# Fitting a nanobody to a TlpA family reductase

A phenylalanine on a β-strand marks this site, with a helical tyrosine and several acidic side chains nearby. The target is a TlpA family protein disulfide reductase from Bacteroidota. All structures here, and all gains, losses and ties, are computed estimates rather than measurements.

Target: MKQLTFIFLSLFCFSFAASGQKSVPDVNVKSLDGQSFNLKEYTSDPDKTYILDFWATWCSPCKKELDAISDYYEDWQAEYNVELIAVTIDNQRALPKVPGIVETKGWEYTIFAGNEEAMRTAFNFQTIPQTVIVKNGLIIFEHNGYVPGDEEELEEVMAKAKGGE

Starting nanobody: QVQLQESGGGLVQPGGSLRLSCAASGRTFSNYHMSWFRQAPGKEREFVAVALSSGGRTFYADSVQGRFTVSRDDAKNTVYLQMNSLKPEDTAVYYCAIGRYFNSLASFKYWGQGTQVTVSS

Backbone model:
């Protein structure tokens, strides 16, 4: 009886740790025009779902993921009230290439630039693409890498977030 | 046919105030970002402020933070810019811009014709 009570408290602690969603980090990014935006504040609308997609111009799987999402994105906006924020981690030398790539690809995403080290530290990732879904100021989903079809899981997460209200 | 019309520009002394308005017509823009940009003579067009599509969230260029306030009235399909403590450096043509996403000047599909603001003694 007494040992079972201690074990149950530990199991409840594990349950909280297993559901321990992190808040969006208090970190700044810049528009392509160089204006500073705080990501925590930008993603604070409780009625919206946000996809943060960390990418770079040199990252082929990042661009494949963003291309694949572009086929569904308008439908996702209508169904889930989602905003995809593509945060490039390109350095100062490569950053000027971003507008041309976005225009050529026809991507209708919000585009910010983030400092690479700051983004890796704040969002705790080593490699890109890194995909993060935010709802109610909380990170509810994280995925590293991309293979074709991974975007289907993004829709499942958004559907659960919509229904879980 | 979408049209954006700015108003409220003019000549003002340093330290003065102006309120710009931009009335949009032709469709509803409640799910769009409503922004202000400005262009001084011989300079590139630059971001001033944005009222995001929802949640009452606003963002400002560093040069105007604390002096300018952007707001929107979705029922009137209108965005406003209250400009306080005006400086000669604020002299520019001010444009409203409306778009669904935020990546570059090209991402703003709808632009007004601009209104002149001149700050001079």
């Amino acid at each position: 009886m007494k040992q079972l009570t201690f074990i149950f408290l530990s199991l409840f602690c594990f349950s909280f740790a297993a559901s321990g969603q992190k808040s969006v980090p208090d970190v700044n990014v810049k528009s392509l025009d160089g204006q500073s935006f705080n990501l925590k504040e930008y993603t604070s609308d409780p009625d919206k779902t946000y996809i943060l997609d960390f990418w770079a111009t040199w990252c082929s799987p990042c661009k494949k993921e963003l291309d694949a999402i572009s086929d569904y994105y308008e439908d996702w906006q209508a169904e889930y009230n989602v905003e995809l924020i593509a945060v490039t981690i390109d350095n100062q030398r490569a950053l000027p290439k971003v507008p041309g790539i976005v225009e050529t690809k026809g991507w209708e995403y919000t585009i910010f630039a983030g400092n690479e080290e700051a983004m890796r530290t704040a969002f705790n990732f080593q490699t890109i693409p890194q995909t993060v879904i935010v709802k109610n100021g909380l990170i509810i989903f994280e995925h590293n890498g991309y293979v074709p079809g991974d975007e289907e899981e993004l829709e499942e997460v958004m559907a659960k977030a919509k229904g879980g209200e | 046919q979408v049209q954006l019309q700015e108003s409220g520009g003019g000549l003002v002394q340093p330290g003065g105030s102006l309120r710009l308005s931009c009335a949009a017509s032709g469709r509803t823009f409640s799910n769009y970002h409503m922004s202000w940009f400005r262009q001084a003579p011989g300079k590139e067009r630059e971001f001033v402020a944005v009222a995001l599509s929802s949640g009452g969230r606003t963002f400002y260029a560093d040069s105007v933070q604390g002096r300018f306030t952007v707001s929107r009235d979705d029922a009137k399909n209108t965005v406003y810019l209250q400009m306080n403590s005006l400086k000669p450096e604020d002299t520019a043509v001010y444009y409203c811009a409306i778009g669904r996403y935020f990546n570059s000047l090209a991402s703003f599909k709808y632009w007004g014709q601009g209104t002149q603001v001149t700050v001079s003694s």

Numbering is sequential along each chain and follows no antibody scheme. Each design mutates the incumbent, the best nanobody so far. Mutated residues are the binder's, and their contact partners are the target's.

## The CDR2 and CDR3 footprint

Q: Phe59 rests on the target's Phe37, Glu41 and Tyr42, and Asn103 on Ile111. How do Phe59→Ala and Asn103→Tyr affect the bound state?

A: It is predicted to be greatly destabilised, and no reliable pose emerges. Lost packing at 59 or crowding at 103 could be responsible.

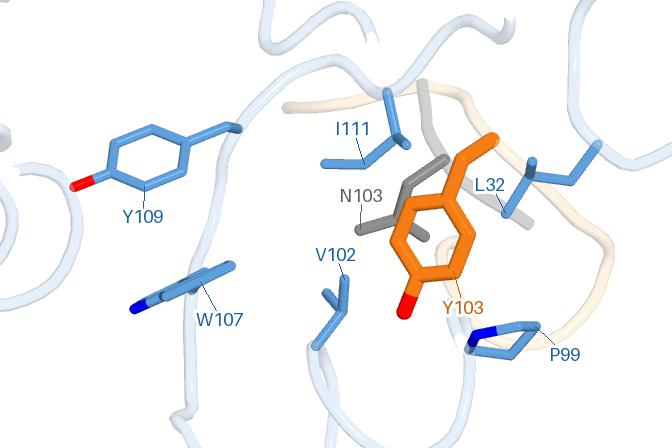
Asn103→Tyr near Leu32 and Ile111, with the old side chain gray, the new one orange and target residues blue. The close-ups each come from a single predicted structure, whose polar contacts are dashed; the discussion ignores those that don't recur across predictions.

Q: Leu52 touches Tyr42, while Phe102 packs against Thr110 and forms backbone hydrogen bonds with it and Ile111. Do Leu52→Gly and Phe102→Met improve recognition?

A: No, predicted recognition worsens sharply, leaving the pose uncertain. Both mutations may cost hydrophobic contact.

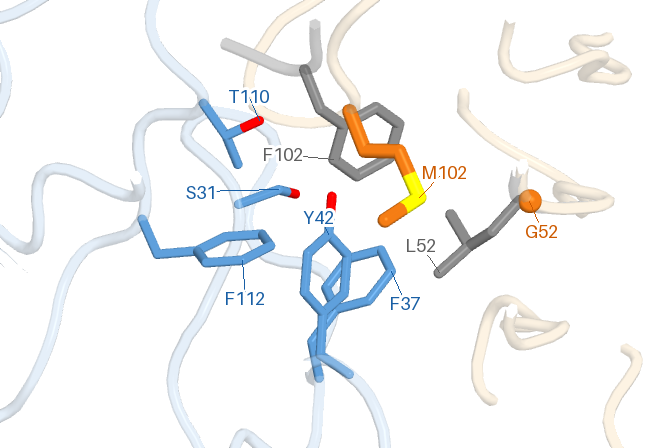
Leu52→Gly and Phe102→Met, overlaid on the earlier pose, near target Phe37, Tyr42 and Thr110.

Q: Tyr101 lies against Glu108 and Tyr109. Should I expect Tyr101→Lys to change binding?

A: Yes, expect a large change for the worse. Lysine could pair with the glutamate, but there is no dependable pose to explain the loss.

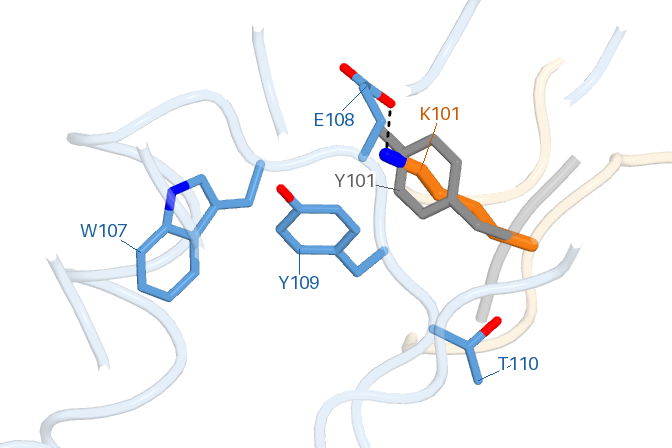
Tyr101→Lys beside target Glu108 and Tyr109.

Q: His33, in CDR1, grazes Tyr42 and Glu83. Arg57 touches Ser44, forms a salt bridge with Asp45, and hydrogen-bonds to Tyr50 and the Tyr42 backbone. His33→Met with Arg57→Asp: gain, loss or wash?

A: A large predicted loss, with no settled pose. Repulsion from Asp45 is plausible, though neither mutation is tested alone.

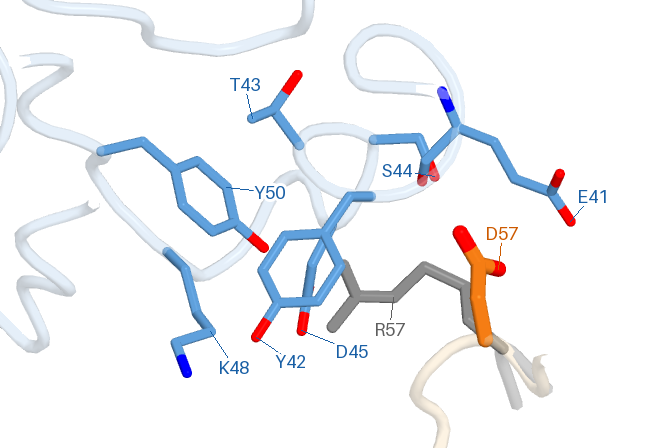
Arg57→Asp, overlaid on the earlier pose, near target Tyr42, Asp45 and Tyr50.

Q: Asn103 sits against Ile111. Would Asn103→Ser make the binder better?

A: Probably, yes: the prediction improves, and this becomes the incumbent. Serine keeps the Ile111 contact, and the binder's Phe102 now reaches Ser31. A smaller side chain may let CDR3 settle closer.

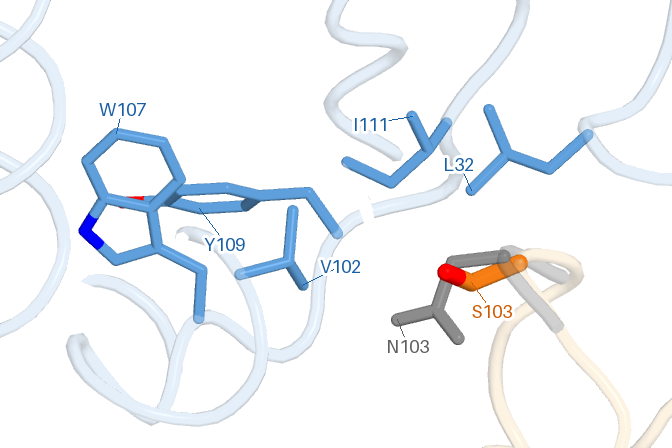
Asn103→Ser near target Leu32 and Ile111.

Q: Tyr101 leans on Glu108 and Tyr109, and Ser103 on Ile111. What do Tyr101→Leu and Ser103→Thr do to the bound state?

A: The modelled complex is strongly destabilised and has no clear pose. Threonine's extra methyl may crowd the loop, or leucine may replace the ring poorly.

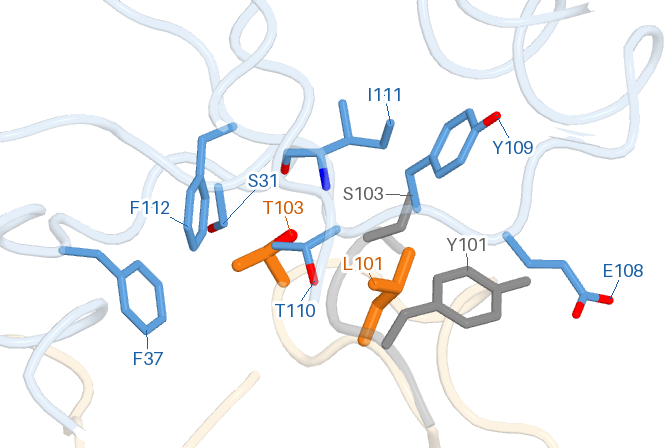
Tyr101→Leu and Ser103→Thr, overlaid on the earlier pose, near target Glu108, Tyr109 and Ile111.

Q: Tyr101 still touches Glu108 and Tyr109. With the binder's Ser103 in place, does Tyr101→Lys improve recognition?

A: No, predicted recognition worsens. Lysine keeps both contacts, forms a salt bridge with Glu108 and bonds to the Trp107 backbone. CDR3 also gains hydrogen bonds to Leu32, Asp33 and Ile111 while losing one to Thr110, so the contacts do not readily explain the decline.

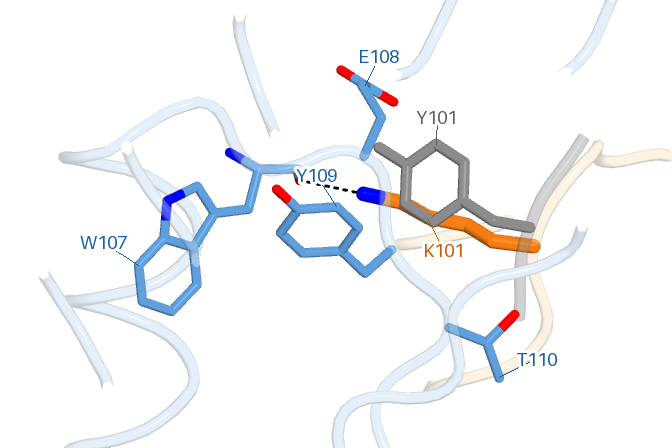
Tyr101→Lys near target Trp107, Glu108 and Tyr109.

Q: Leu52 meets Tyr42. Should Leu52→Tyr leave binding intact, or change it?

A: Predicted binding becomes far worse, with no trustworthy pose. The larger ring may not fit against Tyr42.

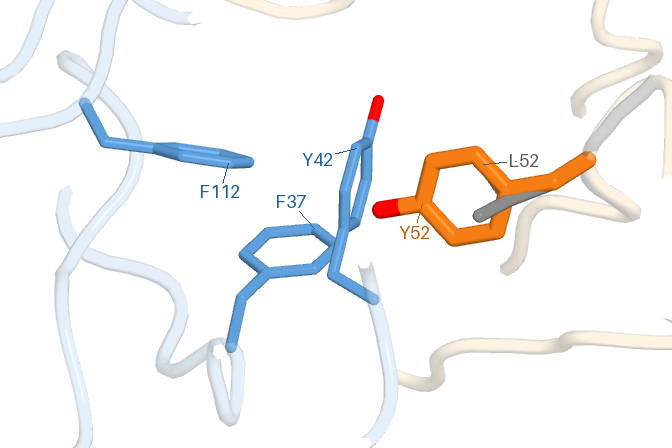
Leu52→Tyr, overlaid on the earlier pose, near target Phe37, Tyr42 and Phe112.

## Around the target's strands

Q: Leu105 has no steady partner on the target. Is Leu105→Gln a gain, a loss or a wash?

A: A large predicted gain, giving a new incumbent. The backbones of binder Gln105 and Ser103 bond to Asp33 and Leu32 respectively, while Arg57 loses packing on Asp45 and Phe102 its bond to Thr110. Since the new bonds use the main chain, glutamine probably helps indirectly, perhaps by suiting this polar edge better than leucine.

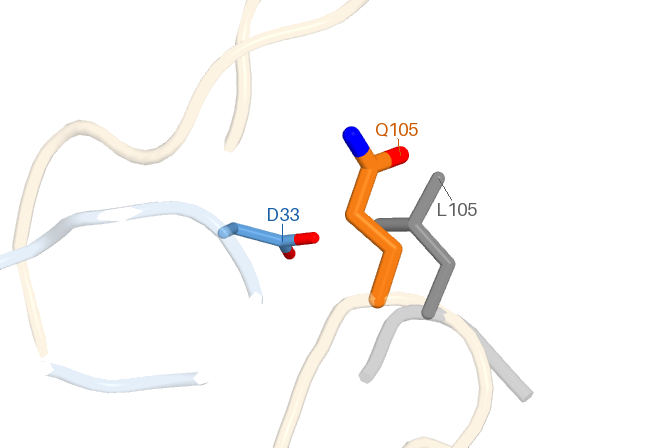
Leu105→Gln beside target Asp33.

Q: Phe59 covers Phe37, Glu41 and Tyr42, and Tyr101 covers Glu108 and Tyr109. Would Phe59→Ile with Tyr101→Thr be an improvement?

A: Probably not; the prediction is about the same, so the incumbent stays. Ile59 keeps only Phe37, and Thr101 shifts to Thr110. The binder's Phe102 loses its Ser31 contact and Ile111 bond, but Ser103 gains a bond to Ile111, which may compensate.

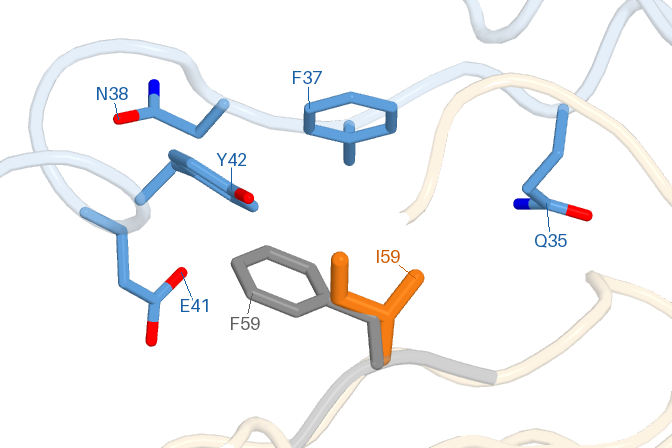
Phe59→Ile near target Phe37, Glu41 and Tyr42.

Q: Ser54 hydrogen-bonds to Asp45, while Ser103 bonds to the Leu32 backbone and nestles against Leu32 and Ile111. How do Ser54→Arg and Ser103→Asp affect the bound state?

A: It is heavily destabilised in the prediction, and the pose is unresolved. Burying a charge among hydrophobic residues would be costly, though arginine's bulk may also matter.

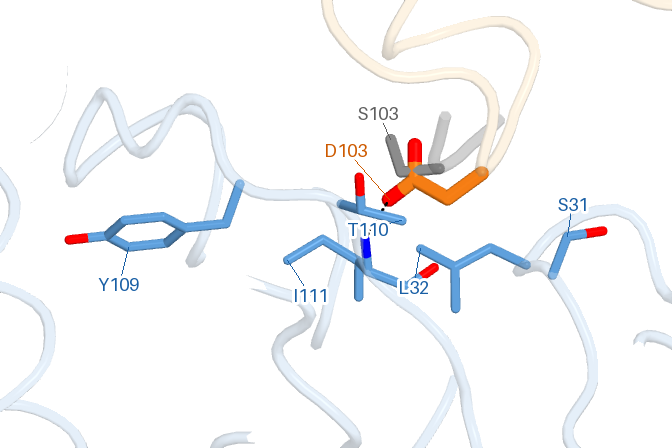
Ser103→Asp near target Leu32 and Ile111.

Q: Ser54 bonds to Asp45, while Phe102 touches Ser31 and Phe37 and pairs with the Ile111 backbone. Do Ser54→Gly and Phe102→Val improve recognition?

A: Yes, predicted recognition improves, and both are carried forward. Gly54 only brushes Asp45, while Val102 keeps Phe37 and bonds through its backbone to Thr110. The binder's Val50, Ser53 and Arg57 gain contacts with Phe37, Lys48 and Asp45 respectively. Smaller residues may let their neighbours approach, but neither mutation can be credited alone.

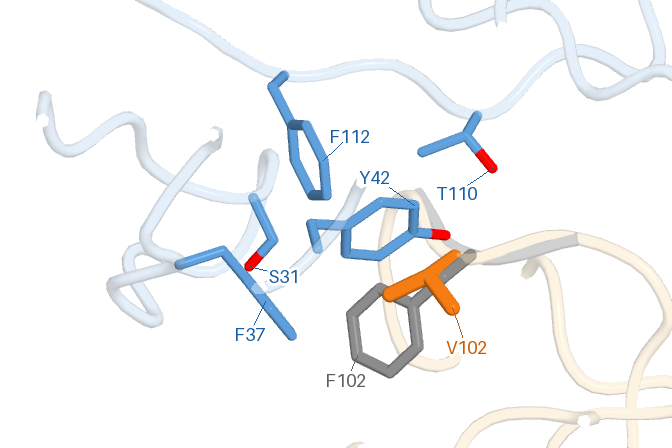
Phe102→Val near target Phe37, Thr110 and Phe112.

## CDR2 and the target's helix

Q: Arg57 holds Asp45 by a salt bridge and bonds to Tyr42 and Tyr50, while Tyr101 lies along Glu108, Tyr109 and Thr110. Should I expect Arg57→Val with Tyr101→Lys to change binding?

A: Yes, expect a change for the better; this design becomes the incumbent. Val57 scarcely reaches the target, while Lys101 keeps all three contacts and adds a salt bridge to Glu108. The binder's Ser53 gains a backbone bond to Lys48, and Val102 reaches Phe112. Lysine alone hurts in earlier designs, so its effect may depend on the surrounding mutations, or valine may supply the gain.

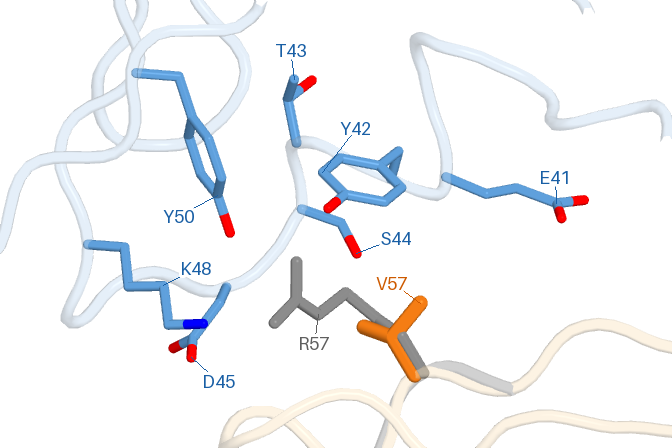
Arg57→Val near target Glu41, Tyr42, Ser44 and Asp45.

Q: Gly54 skims Asp45, and Phe59 spans Phe37, Asn38, Glu41 and Tyr42. Gly54→Glu with Phe59→Leu: gain, loss or wash?

A: A predicted loss. Glu54 makes little contact, and Leu59 misses Asn38. Despite some new packing elsewhere, the binder's Ser53, Gly55 and Tyr60 lose backbone bonds to Lys48, Asp45 and Gln35 respectively. An acid near Asp45, or the missing ring, may displace CDR2.

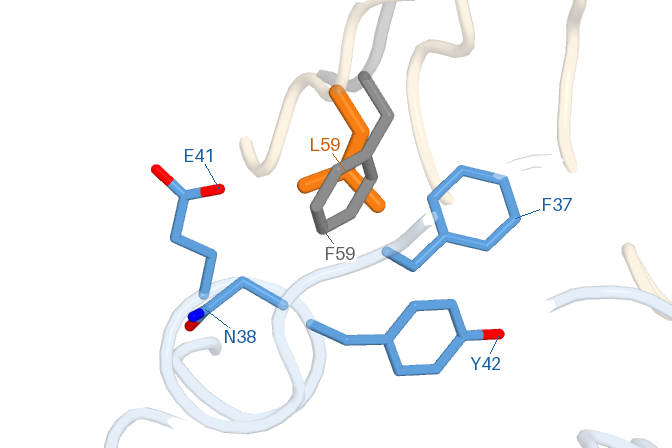
Phe59→Leu near target Phe37, Asn38, Glu41 and Tyr42.

Q: The Gly55 backbone bonds to Asp45, and Phe59 rests on the same patch around Phe37. Would Gly55→Asn with Phe59→Asn make the binder better?

A: Probably not; the prediction is far worse. Asn55 touches Asp45 and bonds to the Tyr42 backbone. Asn59 bonds to the Ser36 backbone but packs only against Phe37, and the binder's Ser53 loses its backbone bond to Lys48. The new polar bonds probably cannot repay the lost packing or glycine flexibility.

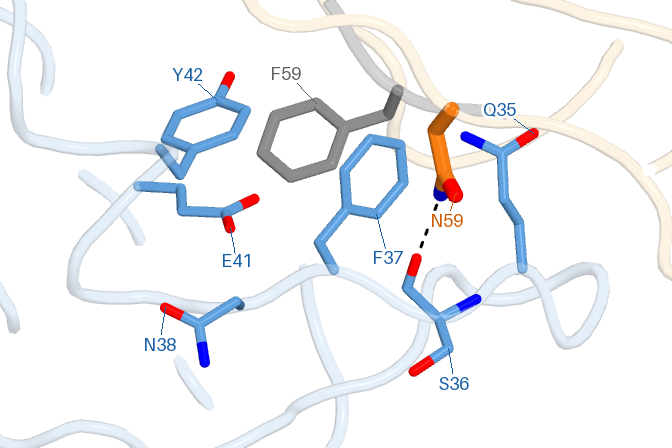
Phe59→Asn near target Ser36, Phe37 and Tyr42.

## The whole interface

The best design combines Ser54→Gly, Arg57→Val, Tyr101→Lys, Phe102→Val, Asn103→Ser and Leu105→Gln. It is predicted to be far better than the start, with a confidently modelled interface.

Final nanobody: QVQLQESGGGLVQPGGSLRLSCAASGRTFSNYHMSWFRQAPGKEREFVAVALSGGGVTFYADSVQGRFTVSRDDAKNTVYLQMNSLKPEDTAVYYCAIGRKVSSQASFKYWGQGTQVTVSS

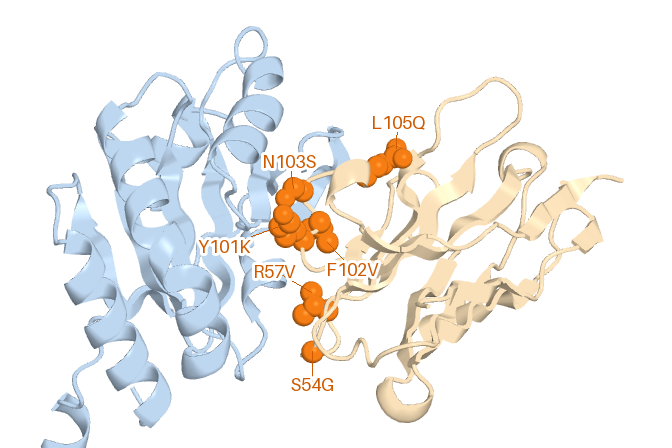
The final complex, with the target pale blue, the binder pale orange and mutated side chains as orange spheres.

The predictions favor hydrophobic cover for the target's Phe37 and Tyr42, supplied by binder Leu52, Phe59 and Val102, although isoleucine at 59 is tolerated in one pairing. In CDR3 they favor small Ser103 against Ile111 and polar Gln105 beside Asp33, the two changes that help on their own. Lys101 pairs with Glu108 but features in a gain only alongside Val57. In CDR2, Ser53 and a glycine-rich turn provide hydrogen bonds to Lys48 and Asp45.

They argue against tyrosine at binder position 52. Less certainly, because the evidence comes from paired mutations, they disfavor glycine at 52, acids at 54 or 57, small or polar residues at 59, and anything bigger than serine at 103.